The target is a Rieske-family iron-sulfur cluster-binding protein from Vulgatibacter: MATNSTLVRLGTPDLAEGELRGYEPEGGRLVCLAKVDGAYLAVDDWCNHAGCLLSAGWIERREGRPMVVCPCHEIGFDLETGKNLVAPEICGDQQAFRVVEEGGILFAEIAEREER

The starting binder is an antibody Fv: VH: EVQLQESGPSLVKPSQTLSLTCSVTGDSVSSGIWSWIRKFPGNKLEYMGYIDNSGDTDYHPSLKSRISITRDTSKNQYYLQLNSVTTEDTATYYCASREKDVWGAGTTVTVSS VL: DIVLTQSPATLSVTPGDSVSLSCRASQSVYIVLHWYQQKSHESPRLLIKYASDRVSGIPSRFSGSGSGTDFTLSINSVETEDFGMYFCQQRYSEPQTFGGGTKLEIK

Folding the sequences together gives this model.
């Protein structure tokens, strides 16, 4: 993994438990931020199935895993790993982003993956 | 704990507009996906449509020309309007949280002259 | 529209019997198929999500299986409180649709 990371600024979000919020940084990836068990988790907001925004969906648990559910076809992705938990045969996993805090400001760390 | 309660008229005349209110407690209408579902005599269920957290709607194709789902976030309510009703719209109407799978108790509406 | 066909329309059983209720979809819904119970004068209650995931608080005698187009709700050792209507619902393709229901009644 020889990748550079980009930090997407999320600011000082005031999410309630179970809340989702979408971020569209200038020139960057769409970020879906979630609050689960008091912690922030983030994944790519652009659903790999049909391009709906995951931040317009909701959070459930499946087999103990926090899962974001896409509102369009109810495909669900693990908020910690990005893994497709519902129908892996029709689309791949979402990219999960590490959430970091600097100076009281939250950021999503997005690794730019190189093929091969 | 999310609770939903339907309110509105129990009798509507053909060709009029059916208007129903869903009052939500324990959650914010602005942060979820909120549905209307109806059950016809004979136990057939029909998903009528929803309004999402951004205020965008999606409607059953057979109802698209005469249905409207709206919300008032300051009252924590959302609404169903169904125009030009006929006796075939007689049903029990439920509001529901799509994401929480919580339904209201339902309200029966009869469309009759 | 995806049509869900439930069979049988009615099951007459004695408490303690084990039963299976069928739901068949006109096209694949993968596992995005849910099961509800509706007792007389009550709103529907969700039992199973995603074909097989029992909702919290639902007794273990309820189980679901299947994927694609063929789905089954099983009740192992029916109890008197289980009598009522059972509906399947697909949420994969808009418009969401329900099956016609299976009535579980006392023999």
């Amino acid at each position: 993994m020889a990748t550079n990371s980009t930090l997407v600024r999320l600011g000082t979000p005031d999410l309630a438990e179970g809340e989702l919020r979408g971020y569209e940084p200038e020139g960057g990836r769409l970020v879906c931020l979630a609050k689960v068990d008091g912690a922030y988790l983030a994944v790519d907001d652009w659903c790999n199935h049909a391009g709906c925004l995951l931040s317009a969906g909701w959070i459930e648990r499946r087999e103990g895993r926090p899962m974001v559910v896409c509102p369009c076809h109810e495909i669900g992705f693990d908020l910690e790993t990005g893994k497709n938990l519902v129908a892996p045969e029709i689309c791949g996993d979402q990219q999960a982003f590490r959430v970091v805090e600097e100076g009281g400001i939250l950021f999503a760390e997005i690794a730019e993956r190189e093929e091969r | 704990e999310v609770q939903l309660q339907e309110s509105g008229p129990s009798l509507v005349k053909p060709s009029q507009t059916l208007s129903l209110t869903c009052s939500v407690t324990g959650d914010s209408v602005s942060s979820g996906i909120w549905s209307w579902i109806r059950k016809f005599p004979g136990n057939k269920l029909e998903y009528m449509g929803y309004i999402d957290n951004s205020g965008d709607t999606d409607y059953h194709p057979s109802l698209k020309s005469r249905i409207s789902i709206t919300r008032d976030t300051s009252k924590n309510q959302y609404y169903l309007q169904l125009n030009s009703v006929t006796t075939e719209d007689t049903a029990t109407y439920y509001c529901a949280s799509r994401e929480k799978d919580v339904w209201g108790a339902g309200t029966t509406v009869t469309v009759s002259s | 529209d995806i049509v869900l066909t439930q069979s049988p329309a009615t099951l007459s059983v004695t408490p303690g019997d084990s039963v299976s209720l069928s739901c068949r979809a006109s096209q694949s819904v993968y596992i995005v198929l849910h099961w509800y119970q509706q007792k007389s004068h009550e709103s529907p209650r969700l039992l199973i999500k995603y074909a097989s995931d029992r909702v919290s608080g639902i007794p273990s005698r309820f189980s679901g299986s299947g994927s694609g187009t063929d789905f089954t709700l099983s009740i192992n050792s029916v109890e008197t409180e289980d009598f009522g209507m059972y509906f399947c619902q697909q949420r994969y393709s808009e418009p969401q649709t329900f099956g016609g229901g299976t009535k579980l009644e006392i023999k």

The site centers on target strands carrying W58, E60, R62, M67 and E74, bordered by loops bearing H49, P71, H73, V86 and I90. At the start, VH covers W58, VL sets aromatic rings against the loops, and basic residues from both chains meet E60 and E74. Binder residues are marked VH or VL and numbered sequentially along each chain; unmarked residues belong to the target. Every structure and binding outcome here is computed, and none is measured.

What happens when VH I33V and Y50F are combined with VL Y50V and D53L? The modelled interface deteriorates. In CDR-L2, valine loses the tyrosine's contacts with M67, V86 and the E74 backbone, while leucine still touches R62 but cannot form a salt bridge. These losses may outweigh the new contacts of VH V33 with G57 and VH F50 with P71, though no single substitution can be blamed. The starting design remains the baseline.

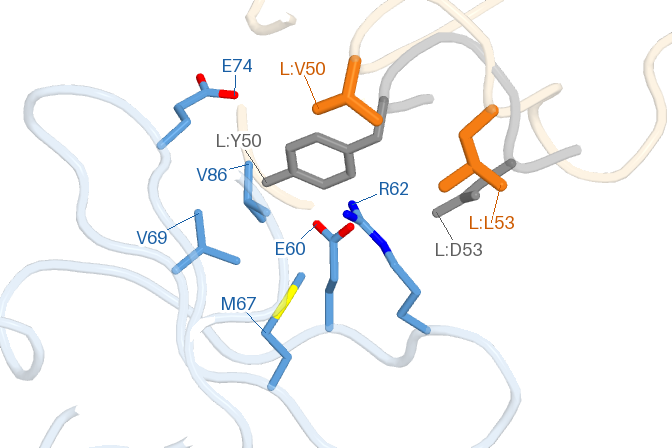
VL Y50V and D53L near target E60, R62, M67, E74 and V86, with old side chains gray, new ones orange and target residues blue. In every panel, a dashed line is a polar contact in that particular model; the text counts only contacts that most of the models share.

How does a variant with VH S31I and E99Q plus VL D53E and Y92F fare? It is expected to be a stronger binder and becomes the baseline. VH I31 in CDR-H1 reaches E19, where serine had no steady contact, and VH Q99 stays against W58 while shedding a charge. VL E53 keeps the R62 salt bridge and adds a hydrogen bond to the E63 backbone. VL F92 rests against I90 as well as H49 and H73. This comparison cannot divide the credit among them.

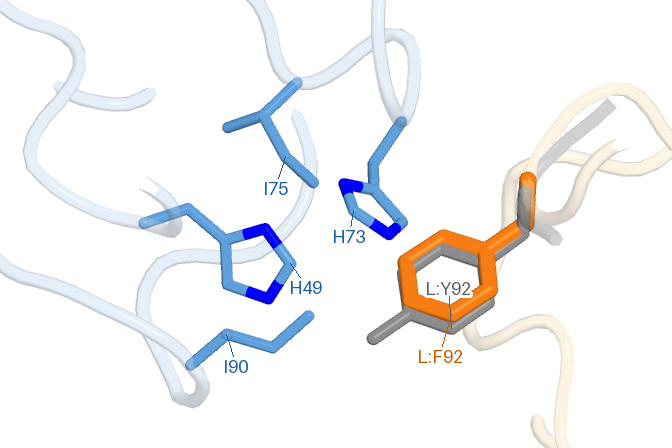
VL Y92F beside target H49, H73, I75 and I90.

What does VL S93N do in CDR-L3? Predicted binding is essentially unchanged, and the substitution is not kept. Serine has no steady partner and asparagine only grazes H73, so neither small polar side chain seems to contribute much.

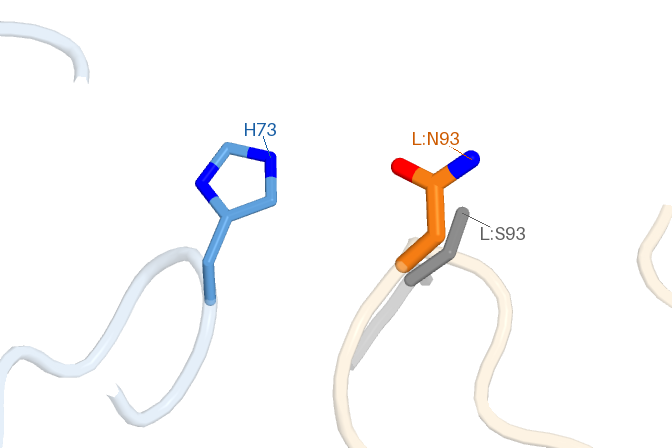
VL S93N near target H73.

And what of VL E53F in CDR-L2? The variant is less likely to bind, by the model, and glutamate stays. Phenylalanine merely brushes R62, giving up the salt bridge and the hydrogen bond to the E63 backbone. Those polar interactions appear to be worth more than relief from the nearby negative charge of E63.

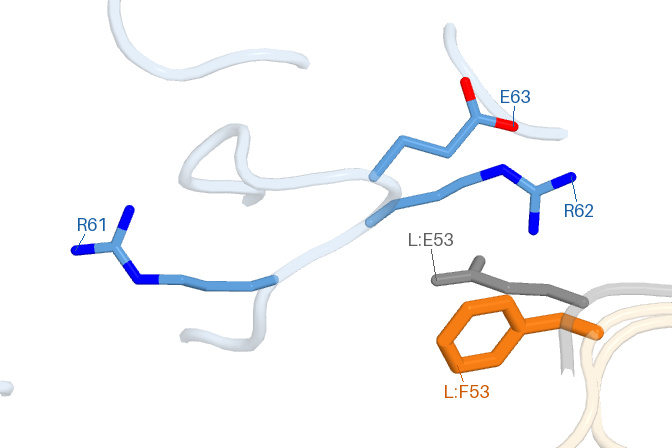
VL E53F alongside target R61, R62 and E63.

How does the model respond to VL E94M in CDR-L3? This substitution is predicted to boost binding and joins the baseline. Glutamate only skims P71 and C72, and methionine has no steady contact, so the contacts do not explain the gain. Removing a negative charge near an acidic site is one possible reason.

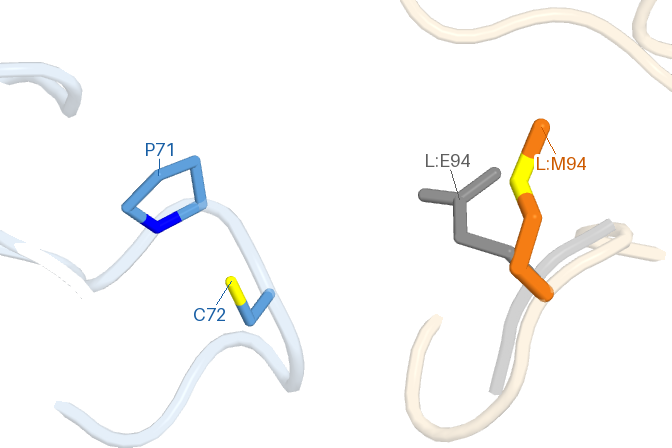
VL E94M near target P71 and C72.

What follows from reversing a charge in CDR-H3 with VH R98E? A weaker binder is expected, so arginine is retained. In the baseline it lies against W58 and forms salt bridges with E60 and E74. Glutamate keeps the W58 contact but loses the bridges and brings its own charge close to E74, probably turning attraction into repulsion.

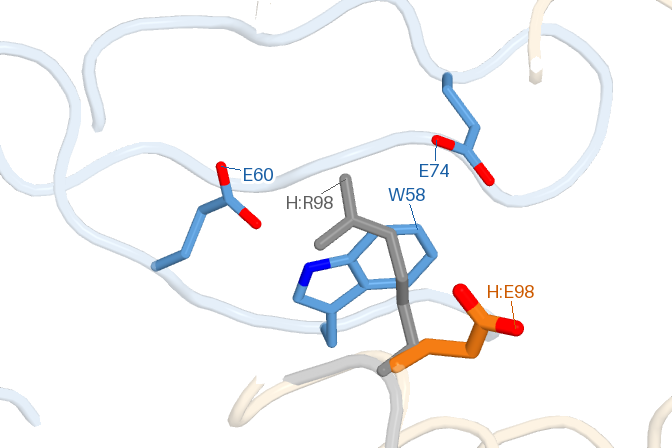
VH R98E with target W58, E60 and E74.

What about the opposite reversal, VH D56R, in CDR-H2? The modelled interface deteriorates sharply, and aspartate stays. It has no steady target contact, and arginine scarcely reaches A56. The contacts leave so large an effect unexplained, although a change in the loop's shape or electrostatics is conceivable.

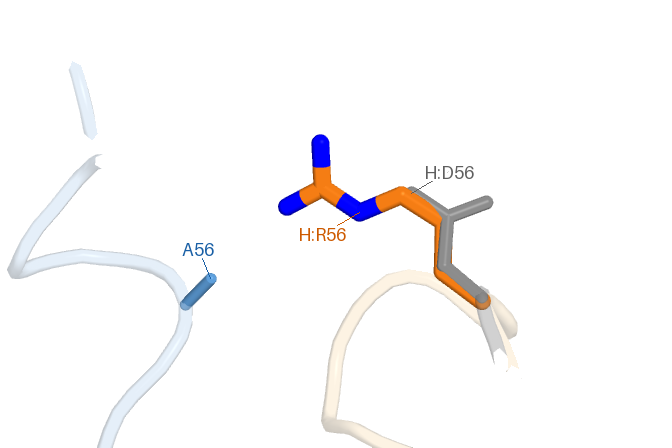
VH D56R near target A56.

Where does combining VH S54K and D58T with VL M94I and P95F lead? The set is predicted to diminish binding and is not adopted. None of the original residues has a steady contact. VH K54 now hydrogen-bonds to S55 and touches A56, and VL I94 meets C72 and H73, while VH T58 and VL F95 find no partner. Elsewhere, VH I31 leaves E19, and hydrogen bonds to E60 and the R61 backbone disappear. New peripheral contacts may come at the expense of more useful ones.

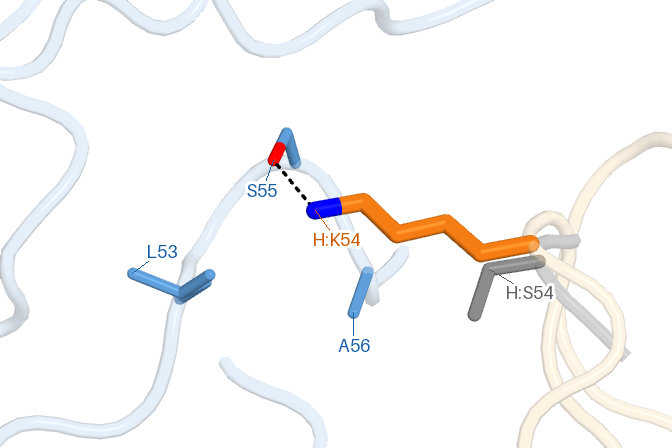
VH S54K beside target L53, S55 and A56.

What if VH I31S restores the starting residue in CDR-H1? By the model, binding becomes less likely, so isoleucine remains. Serine loses the contact with E19, and across the interface VL Y50 parts from E60. This reversal isolates a benefit of isoleucine, whose larger nonpolar side chain may rest on the carbon stem of E19 and steady the binder's position.

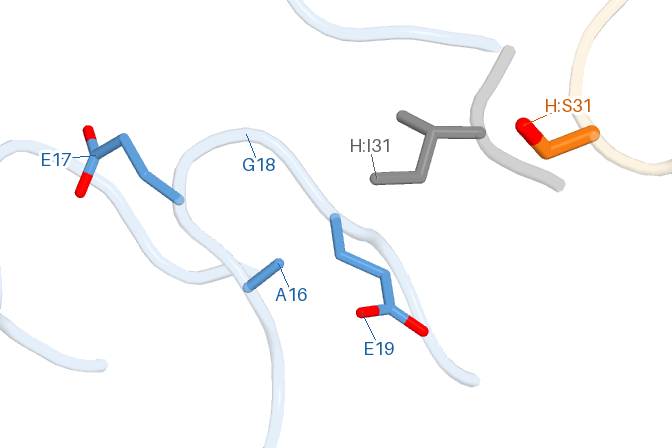
VH I31S near target A16, E17, G18 and E19.

How does VL Y50L play out in CDR-L2? The variant is expected to be a weaker binder and is set aside. Tyrosine hydrogen-bonds to E60 while spreading across E60, R62, M67 and V86. Leucine retains only R62 and V86, which suggests that hydrophobicity alone cannot replace a broad ring tipped with a hydroxyl.

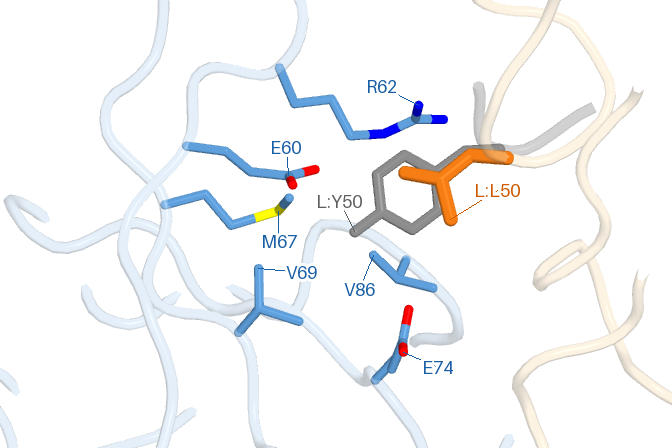
VL Y50L among target E60, R62, M67, V69, E74 and V86.

What is the effect of VL E53D, which returns to the shorter acid? It is predicted to diminish binding, leaving the baseline as it is. Aspartate preserves the R62 salt bridge but no longer reaches E63 or its backbone, and VL K49 loses its hydrogen bond to the R61 backbone. Together with the phenylalanine variant, this suggests that length matters here as well as charge.

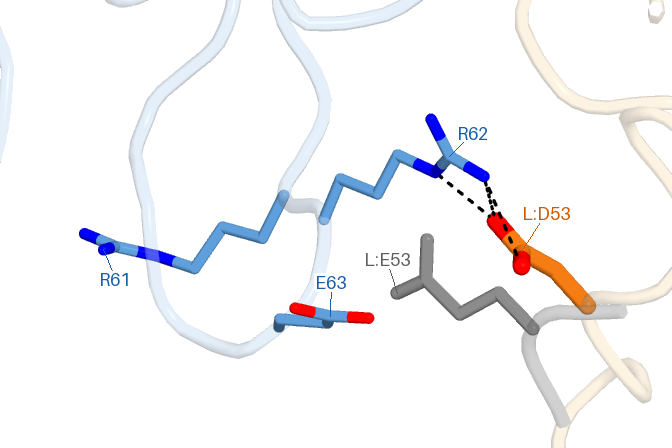
VL E53D alongside target R61, R62 and E63.

What does VH D58T do on its own? The modelled interface improves, and threonine enters the baseline. Neither residue makes steady contact with the target, but elsewhere in CDR-H2, VH Y50 now meets P71 and hydrogen-bonds to its backbone, while VH D52 settles against A56. The benefit therefore seems indirect. The same substitution was part of an unfavorable combination earlier, a reminder that a group's result need not apply to each member.

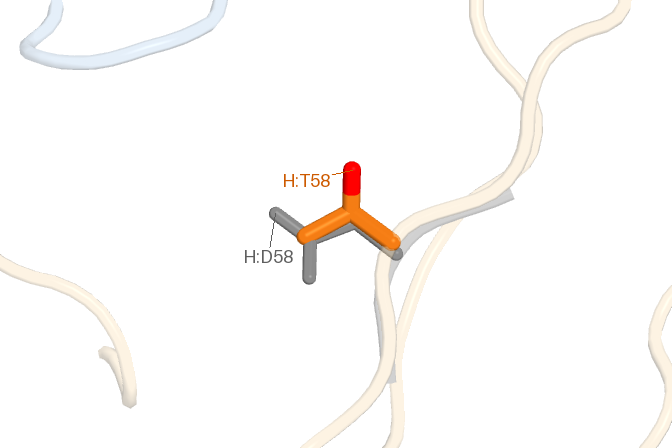
VH D58T, with no target residue close enough to be drawn.

How does a different ring fare, with VL Y50H? This variant is less likely to bind, by the model, and tyrosine stays. Histidine touches only R62, losing M67, V86 and the hydrogen bond to E60, and VH R98 also loses its salt bridge with E60. Like leucine, histidine appears too short to span this patch.

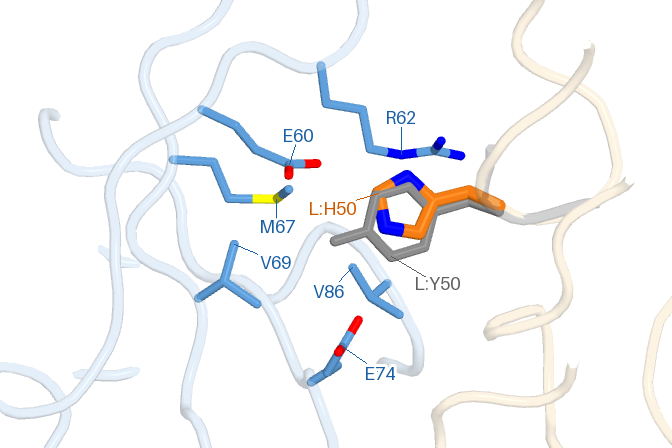
VL Y50H among target E60, R62, M67, V69, E74 and V86.

What comes of VH G32E and D52E together with VL H34I and R91Y? A much weaker binder is expected, and none of them is kept. The model cannot place this variant reliably, so its contacts are unknown. In the baseline, VL H34 hydrogen-bonds to E74 and VL R91 forms a salt bridge with it, while VH G32 grazes G57 and W58 and VH D52 touches A56. Depriving E74 of partners or crowding an acid in beside W58 could each contribute.

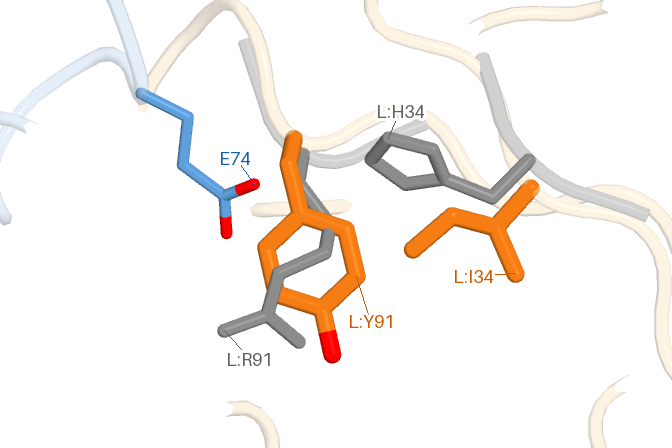
VL R91Y and H34I around target E74.

What happens when VH R98Y puts an aromatic side chain in CDR-H3? It is predicted to diminish binding greatly, and arginine remains. Tyrosine still lies against W58 and hydrogen-bonds to E74, but the salt bridges with E60 and E74 are gone, and other VH residues lose packing against E19, P71 and A56. With glutamate also disfavored, positive charge is probably what this position needs.

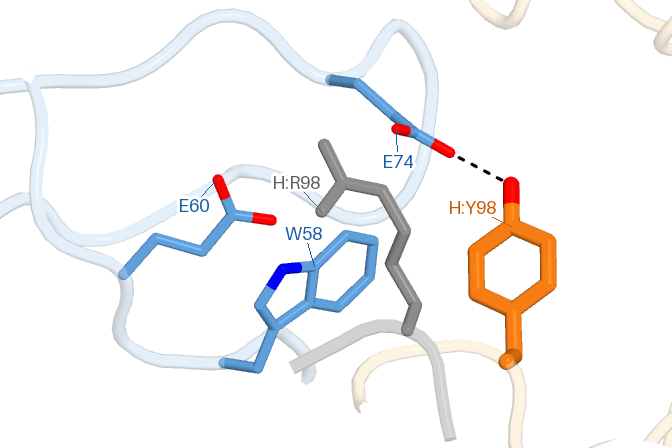
VH R98Y with target W58, E60 and E74.

And how does VL F92A affect the design? The modelled interface deteriorates, so phenylalanine is retained in CDR-L3. Its ring nestles against H49, H73 and I90, whereas alanine only brushes H73. VL Y30 also loses E89, and VL Y50 loses E60. A methyl group seems too small to cover this surface.

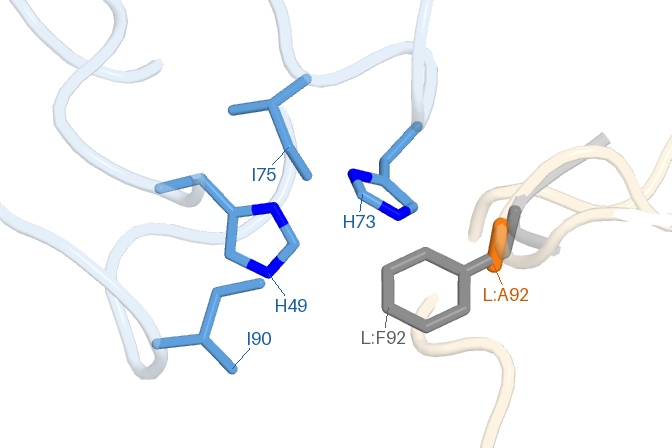
VL F92A beside target H49, H73, I75 and I90.

The best design overall carries VH S31I, D58T and E99Q with VL D53E, Y92F and E94M. Its interface is confidently predicted, and it is expected to be a far stronger binder than the start: VH: EVQLQESGPSLVKPSQTLSLTCSVTGDSVSIGIWSWIRKFPGNKLEYMGYIDNSGDTTYHPSLKSRISITRDTSKNQYYLQLNSVTTEDTATYYCASRQKDVWGAGTTVTVSS VL: DIVLTQSPATLSVTPGDSVSLSCRASQSVYIVLHWYQQKSHESPRLLIKYASERVSGIPSRFSGSGSGTDFTLSINSVETEDFGMYFCQQRFSMPQTFGGGTKLEIK

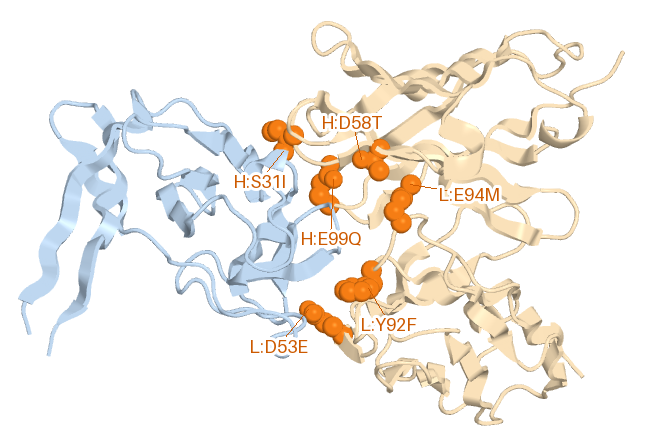
The final complex, with the target pale blue, the binder pale orange and side chains that differ from the start shown as orange spheres.

For this target, the predictions favor a binder that meets E60 and E74 with positive charges and hydrogen-bond donors. Arginine at VH 98 and tyrosine at VL 50 have the clearest support; VL K49, H34 and R91 join that network, though none is tested alone. Around it, the model prefers glutamate at VL 53 to reach R62 and the E63 backbone, an aromatic ring at VL 92 against H49, H73 and I90, and isoleucine at VH 31 beside E19. VH I33 and Q99 help cover W58. Just off the interface, threonine at VH 58 and methionine at VL 94 are favored over acids.

The predictions argue against shortening the side chains at VH 31 or VL 50, 53 and 92, and against trading the salt bridges of VH 98 or VL 53 for aromatic bulk. They also caution against adding positive charge simply because the site is acidic: arginine is favored at VH 98, where it has acidic partners, and strongly disfavored at VH 56.